Student: The target is a gamma-glutamylcyclotransferase family protein from Vibrio, or possibly one domain of it. Its site combines helices, loops and a little strand, and the binder is an antibody Fv.

Target: MHLVFVYGTLRQGESHHDYLNGSKLLGYFETPPSYALHDLGPYPGLIAGQQSIKGEVYQVDEKTLIKLDVLEDVPVEYRRETIDTPYGLAWIYIYQDTSGLTNLIESGDWCQRI

Starting antibody: VH: QVQLQESGPGLVKPSETLSLTCTVSGFSITSAILHWVRQAPGKGLEWLGVITSSGGTLYNTPFTSRLTISVDTSKNQFSLKLSSVTAADTAVYYCARSDNNAFAHWGQGTLVTVSS VL: EIVLTQSPDFQSVTPKEKVTITCRASQSVHSKLHWYQQKPDQSPKLLIKHISTLESGIPSRFSGSGSGTDFTLTINSLEAEDAATYYCQQSDYTPRTFGQGTKLEIK

A model of the two together, with the target as the first chain:
Amino acid sequence: MHLVFVYGTLRQGESHHDYLNGSKLLGYFETPPSYALHDLGPYPGLIAGQQSIKGEVYQVDEKTLIKLDVLEDVPVEYRRETIDTPYGLAWIYIYQDTSGLTNLIESGDWCQRI
Amino acid sequence: QVQLQESGPGLVKPSETLSLTCTVSGFSITSAILHWVRQAPGKGLEWLGVITSSGGTLYNTPFTSRLTISVDTSKNQFSLKLSSVTAADTAVYYCARSDNNAFAHWGQGTLVTVSS
Amino acid sequence: EIVLTQSPDFQSVTPKEKVTITCRASQSVHSKLHWYQQKPDQSPKLLIKHISTLESGIPSRFSGSGSGTDFTLTINSLEAEDAATYYCQQSDYTPRTFGQGTKLEIK
Repeated sequence: MHLVFVYGTLRQGESHHDYLNGSKLLGYFETPPSYALHDLGPYPGLIAGQQSIKGEVYQVDEKTLIKLDVLEDVPVEYRRETIDTPYGLAWIYIYQDTSGLTNLIESGDWCQRI
Repeated sequence: QVQLQESGPGLVKPSETLSLTCTVSGFSITSAILHWVRQAPGKGLEWLGVITSSGGTLYNTPFTSRLTISVDTSKNQFSLKLSSVTAADTAVYYCARSDNNAFAHWGQGTLVTVSS
Repeated sequence: EIVLTQSPDFQSVTPKEKVTITCRASQSVHSKLHWYQQKPDQSPKLLIKHISTLESGIPSRFSGSGSGTDFTLTINSLEAEDAATYYCQQSDYTPRTFGQGTKLEIK
């Protein structure tokens, strides 16, 4: 079993949340101000920065984690890193290409991007 | 410069194991998501499975009991083993790399015939 | 499993005509729909990724459109070299699936 912090299209009500069907929501979390959340259009990109990012922590099985890695095109488009959460150490997907990111989501919340 | 090339026996007997290797160049196998796809003669394309850069595998449902995809990082190769083959497994087998979820890079394909 | 249904299965076409091939998905694949060309005895070749993004080196007479479940590949002034089989493919869900293919021949 793994913990995953999701901040984009995997969140409740978002386009790919059904990847987490059968996975347990452990709770909500806002990161330390160590990131920057950019709007890439169909999905966000998360890089190092100065924002706190809102998201959700899920407990997922190994097969689900593999499906997420394929969805996120790991390691080409995103990479996995760990982050401390109140629920335990969780995976977070970090966008690889830091160049050309021009559309910061000021709120730090993909669900509040408009 | 990104290149993939399939190799292995072109003829396999029924009930035996089909074994293929894909040799990649121009990138490290540990930095990519790699797939096997096949095409029966005169038929369409069928996705078989994927291996991730961390060694995780997903297989298409009909193959979950017969298919193994594995990697040899020292040789920059990944392989396919399909057990208990029948004539229905006769196909051209392709290895491919996905970029941004699309199959931008394909091997040349190798025909494997299952026949007694 | 997401089923992709192409139409037509086969079309005999005259050079310089506009050709349209459709792909219908059994459920939304969002933007994760791609098109490939395959000539006899060759590997598939990526033409269009993510509905409408033309792959580098592909002629501008090829275009893609659609959304969700209904997608279209257009060849806007067919050339003789475009005789091939065309496949749509979705990458939004595992297992990845292909349409059954559309074969274009030149009259």

How should I read the comparisons?

Tutor: All structures and binding effects here are computed, not measured. Numbering runs sequentially along each chain. Antibody residues are marked heavy or light; the others belong to the target. Each mutant is compared with the parent sequence, the best design so far.

Student: What does heavy serine 98 to threonine do in CDR-H3?

Tutor: It is predicted to improve binding greatly, and it enters the parent sequence. Serine only grazes the target's loop residue Asp73, whereas threonine hydrogen-bonds to it, perhaps because the added methyl group orients the hydroxyl. Heavy Ile33 also gains contact with Val70, and heavy Leu58 with Lys63.

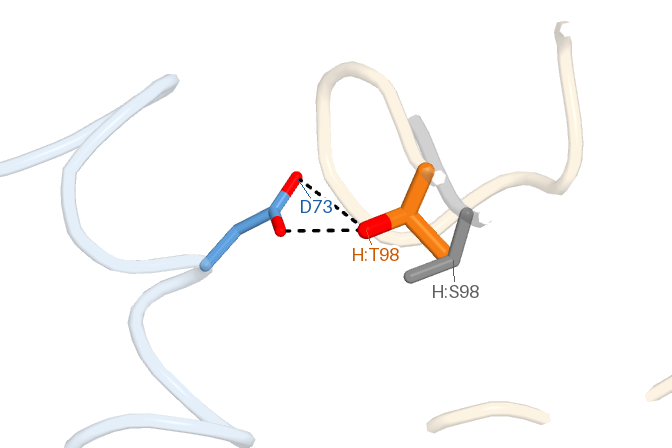
Heavy serine 98 (gray) to threonine (orange), with target Asp73 (blue). Only one of the repeated predictions is pictured each time, with dashes for its possible hydrogen bonds; the text follows the consensus of the predictions, so the two can differ.

Student: And heavy asparagine 101 to aspartate, in the same loop?

Tutor: Predicted binding is much weaker. The backbone hydrogen bond to Asp73 survives, but the side chain's bond to the Leu71 backbone goes, and light Lys32 bonds there instead. Aspartate lacks the amide's donor group, and its charge probably sits badly near Asp73.

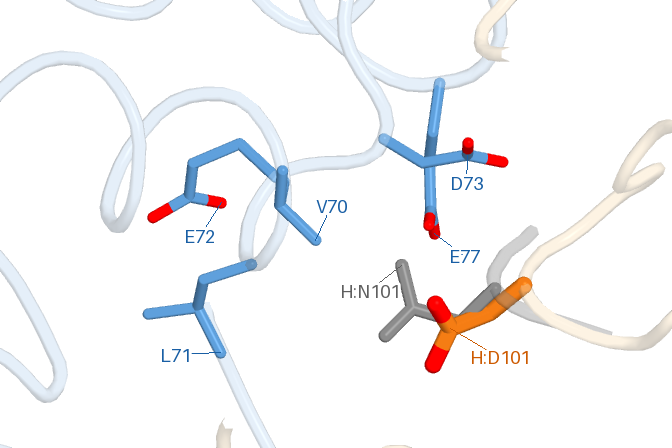
Heavy asparagine 101 to aspartate, with target Val70, Leu71 and Asp73.

Student: What about light aspartate 92 to asparagine, in CDR-L3?

Tutor: The calculation strongly disfavors it. Hydrogen bonds to His16 and Tyr19 persist, and light His30 gains one to the Ser15 backbone. However, light residues 92 and 30 both lose packing against His16, as does light Tyr93 against Asp18 and Tyr19. The carboxylate may keep this whole patch seated.

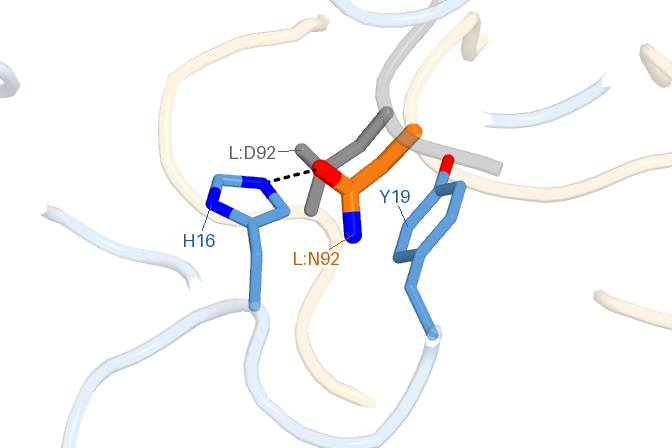
Light aspartate 92 to asparagine, with target His16 and Tyr19.

Student: How does heavy threonine 98 to lysine fare?

Tutor: This mutant is predicted to bind far more weakly, so threonine stays. Asp73 loses its hydrogen bonds to both this side chain and the backbone of heavy Asn100. Despite its complementary charge, lysine hardly engages the aspartate and is probably too long.

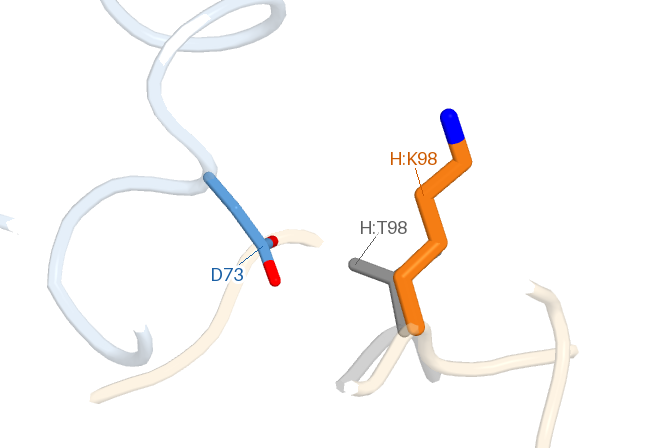
Heavy threonine 98 to lysine, with target Asp73.

Student: And heavy isoleucine 33 to arginine, in CDR-H1?

Tutor: The modelled interface deteriorates sharply. Isoleucine rests against Val70, Asp73 and Val74. Arginine adds a salt bridge to Asp73 and hydrogen bonds to the Asp69 and Val70 backbones, but drops Val74, while heavy Leu58 loses Lys63. The new bonds may not repay the cost of burying a large charged group.

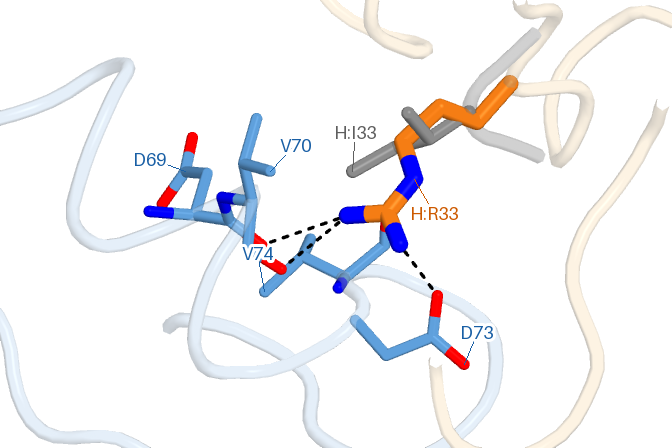
Heavy isoleucine 33 to arginine, with target Asp69, Val70, Asp73 and Val74.

Student: What comes of heavy asparagine 100 to tyrosine, in CDR-H3?

Tutor: Predicted binding is stronger, and the replacement is carried forward. Both residues bond to Asp73 through their backbone and lie against Glu77, so the contacts do not explain the gain. The ring may simply cover more surface.

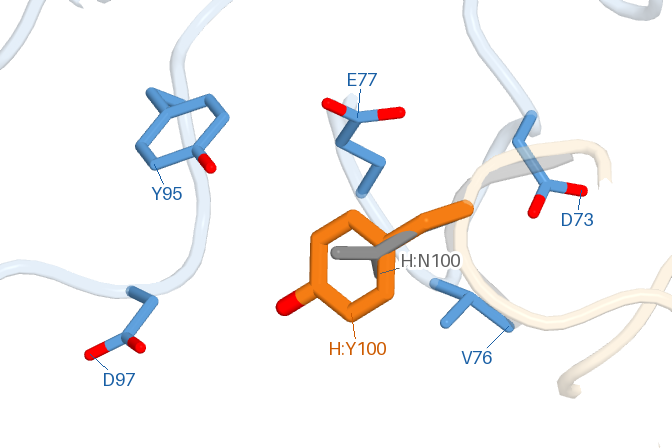
Heavy asparagine 100 to tyrosine, with target Asp73, Val76 and Glu77.

Student: What about light threonine 94 to valine, in CDR-L3?

Tutor: Predicted binding is about the same, so the parent sequence stands. Threonine skims Tyr19, and valine skims Tyr19 and Val70. A new contact between light Lys32 and Tyr43 brings no evident benefit.

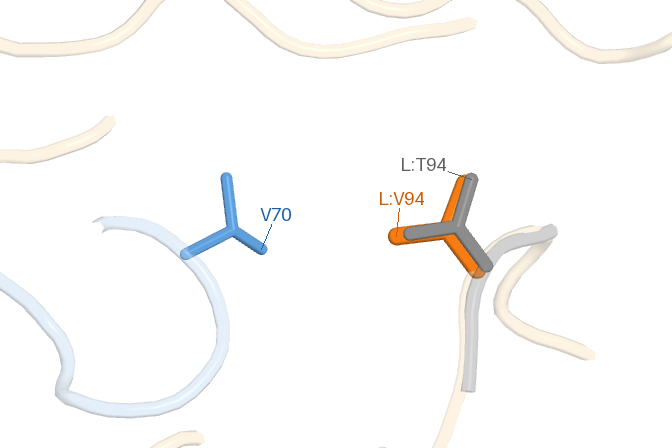
Light threonine 94 to valine, with target Val70.

Student: And light arginine 96 to tyrosine, in that loop too?

Tutor: The mutant is predicted to bind more tightly and becomes the parent sequence. Arginine scarcely reaches Val70, whereas tyrosine settles against it, and an aromatic ring plausibly suits this nonpolar helix residue better than a charge does. Heavy Asn101 also shifts its hydrogen bond from the backbone of Leu71 to that of Val70.

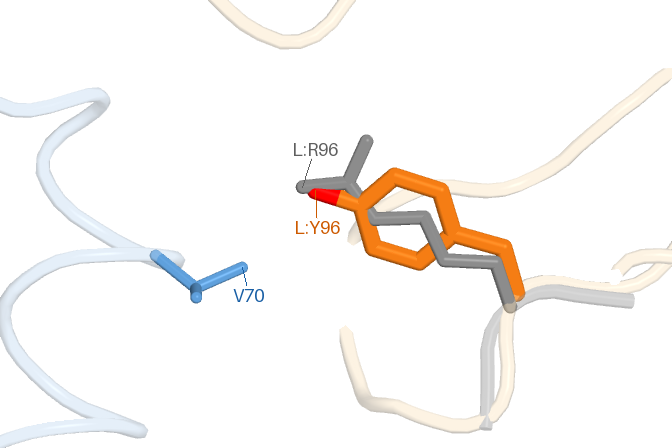
Light arginine 96 to tyrosine, with target Val70.

Student: What does heavy arginine 97 to isoleucine do in CDR-H3?

Tutor: It leaves predicted binding essentially unchanged and is not kept. Arginine only brushes Val76, and isoleucine makes no lasting contact, so there seems little to lose.

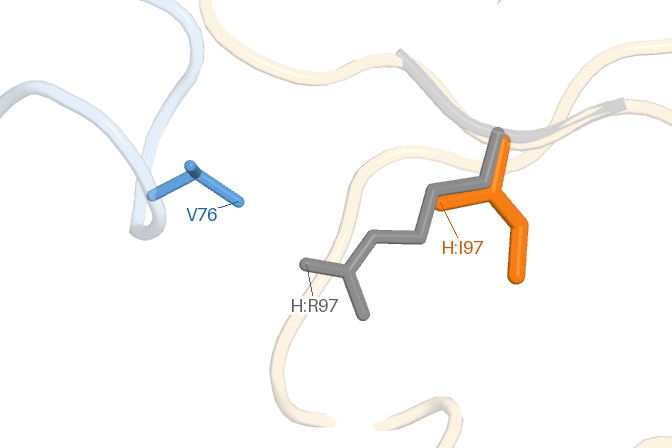
Heavy arginine 97 to isoleucine, with target Val76.

Student: How about heavy isoleucine 33 to threonine?

Tutor: The calculation has no clear preference, and isoleucine remains. Threonine exchanges the packing against Val70, Asp73 and Val74 for a hydrogen bond to the Val74 backbone, apparently an even trade.

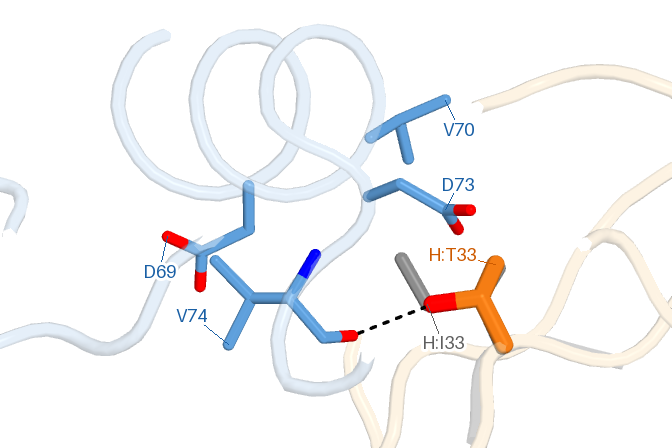
Heavy isoleucine 33 to threonine, with target Val70, Asp73 and Val74.

Student: And next door, heavy alanine 32 to leucine?

Tutor: Predicted binding hardly moves, so alanine stays. Its faint contacts with Val74, Pro75 and Val76 disappear with leucine, and heavy Ile33 loses Asp73 and Val74. A new hydrogen bond from the heavy Thr57 backbone to Lys63 may compensate.

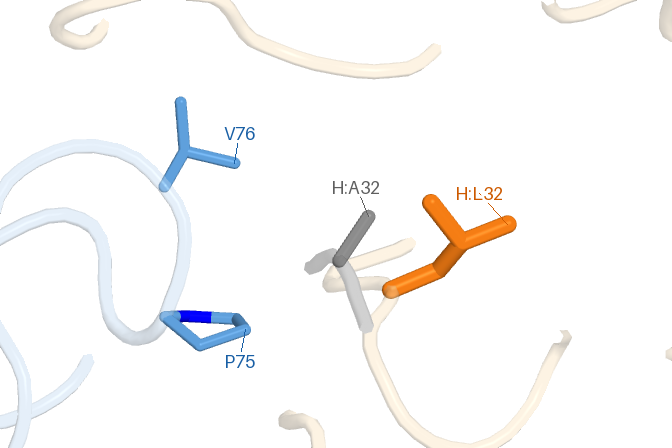
Heavy alanine 32 to leucine, with target Pro75 and Val76.

Student: What happens with heavy isoleucine 33 to glutamine?

Tutor: It is neither favored nor disfavored by the calculation, and is set aside. Glutamine still lies against Val70 and Asp73, and swaps packing with Val74 for hydrogen bonds to the Asp69 and Val74 backbones. Heavy Leu58 gains Val70. The added bonds may only replace those the amide would make with water.

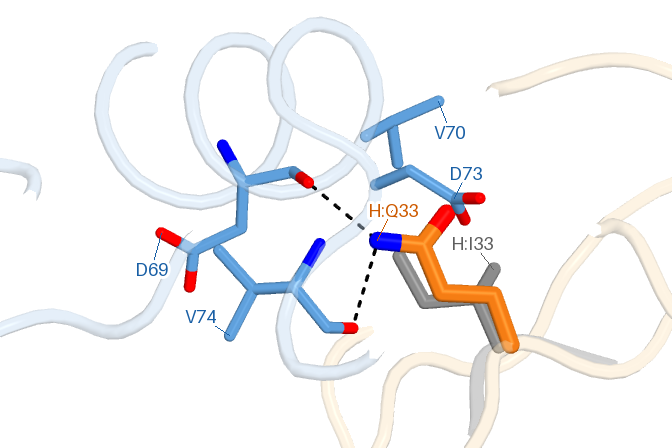
Heavy isoleucine 33 to glutamine, with target Asp69, Val70, Asp73 and Val74.

Student: And heavy serine 54 to threonine, in CDR-H2?

Tutor: No real change in binding is predicted, and serine is retained. Both residues sit at the fringe of Asp69 and Arg80, where an extra methyl group appears to find nothing to grip.

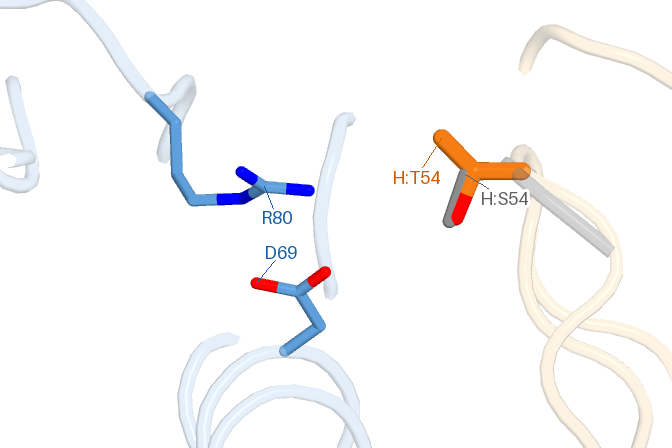
Heavy serine 54 to threonine, with target Asp69 and Arg80.

Student: What of light serine 31 to valine, in CDR-L1?

Tutor: The mutant is predicted to bind about as well as the parent sequence, which stays. Either side chain rests against Pro42, suggesting that this contact cares little about polarity.

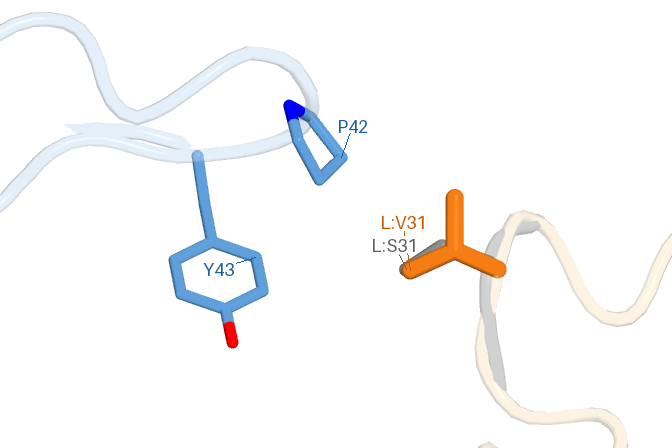
Light serine 31 to valine, with target Pro42 and Tyr43.

Student: How does heavy alanine 32 to methionine compare?

Tutor: Predicted binding is similar, and methionine is not adopted. Like leucine, it gives up alanine's glancing contacts and costs heavy Ile33 its packing with Asp73 and Val74. The contacts do not show why this is tolerated.

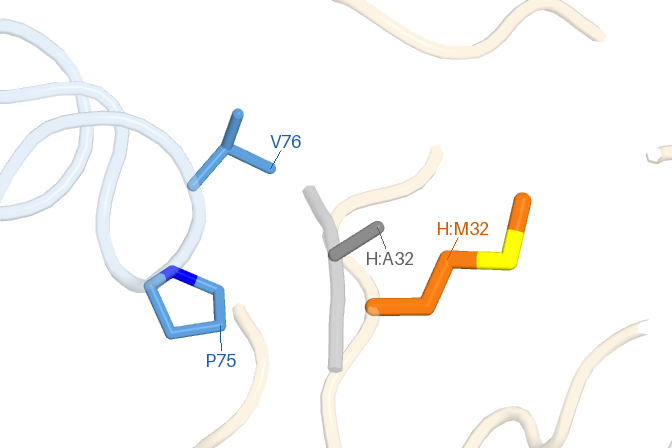
Heavy alanine 32 to methionine, with target Pro75 and Val76.

Student: And heavy threonine 52 to tryptophan, in CDR-H2?

Tutor: It is predicted to impair binding severely. Threonine lightly touches Ile66, Asp69 and Val70. Tryptophan presses against Asp69, Val74 and Pro75, but heavy Ile33 loses Asp73 and Val74, and heavy Ser53 loses Pro75. The bulky ring seems to displace its neighbors.

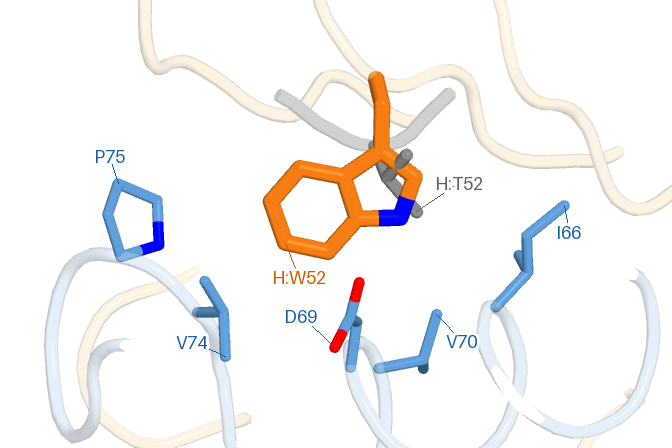
Heavy threonine 52 to tryptophan, with target Asp69, Val74 and Pro75.

Student: What about heavy asparagine 101 to tryptophan?

Tutor: Predicted binding is weaker, so asparagine stays. Tryptophan meets Tyr43, Asp73 and Glu77 and bonds to the Leu71 backbone in place of Val70's. Yet heavy residues 98, 100 and 101 all lose their hydrogen bonds to Asp73, and heavy Ile33 loses Val70. That network is probably worth more than the added packing.

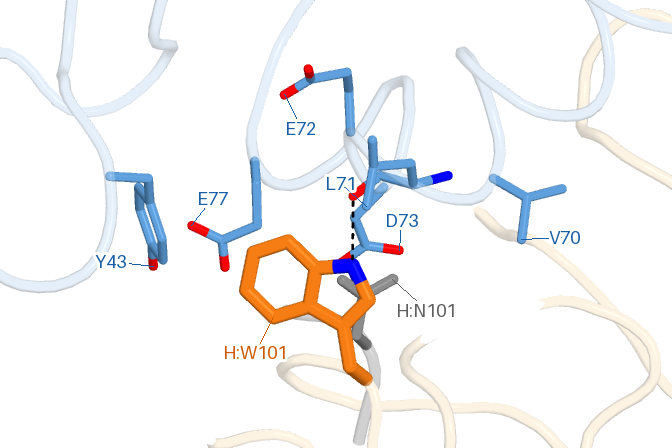
Heavy asparagine 101 to tryptophan, with target Tyr43, Leu71, Asp73 and Glu77.

Student: Which design is best overall?

Tutor: The one combining heavy serine 98 to threonine, heavy asparagine 100 to tyrosine and light arginine 96 to tyrosine. It is predicted to bind far more tightly than the starting antibody, and its interface is modelled with confidence.

Final antibody: VH: QVQLQESGPGLVKPSETLSLTCTVSGFSITSAILHWVRQAPGKGLEWLGVITSSGGTLYNTPFTSRLTISVDTSKNQFSLKLSSVTAADTAVYYCARTDYNAFAHWGQGTLVTVSS VL: EIVLTQSPDFQSVTPKEKVTITCRASQSVHSKLHWYQQKPDQSPKLLIKHISTLESGIPSRFSGSGSGTDFTLTINSLEAEDAATYYCQQSDYTPYTFGQGTKLEIK

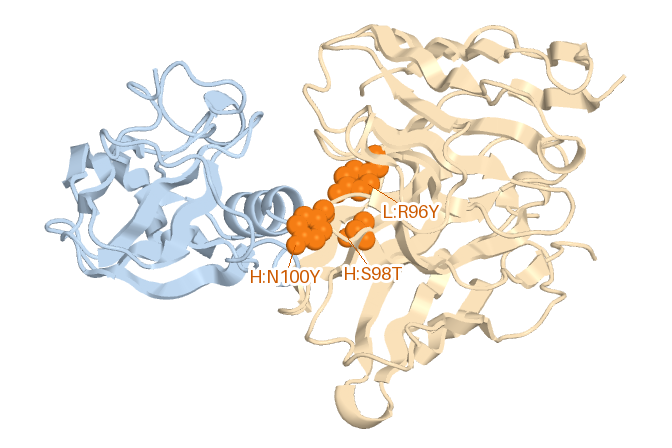
The final complex, with the target pale blue, the antibody pale orange and the replaced side chains as orange spheres.

Student: So what does this target want from a binder?

Tutor: The predictions favor compact, neutral hydrogen-bonding residues around Asp73: threonine at heavy 98, and asparagine at heavy 101, whose amide reaches the Val70 backbone. They favor tyrosine at heavy 100, against Val76 and Glu77, and at light 96, against Val70. At the patch formed by His16, Asp18 and Tyr19, they prefer aspartate at light 92, alongside light His30 and Tyr93.

Heavy Ile33 covers Val70, Asp73 and Val74, though threonine or glutamine serves about equally. Heavy Ser53 and Leu58 add packing, while the replacements at heavy 32, 54 and 97 and light 31 and 94 matter little.

The calculations disfavor lysine at heavy 98, arginine at heavy 33, aspartate at heavy 101, asparagine at light 92, and tryptophan at heavy 52 or 101. Although the site is acidic, it appears to reward a close fit and intact hydrogen bonds more than added positive charge.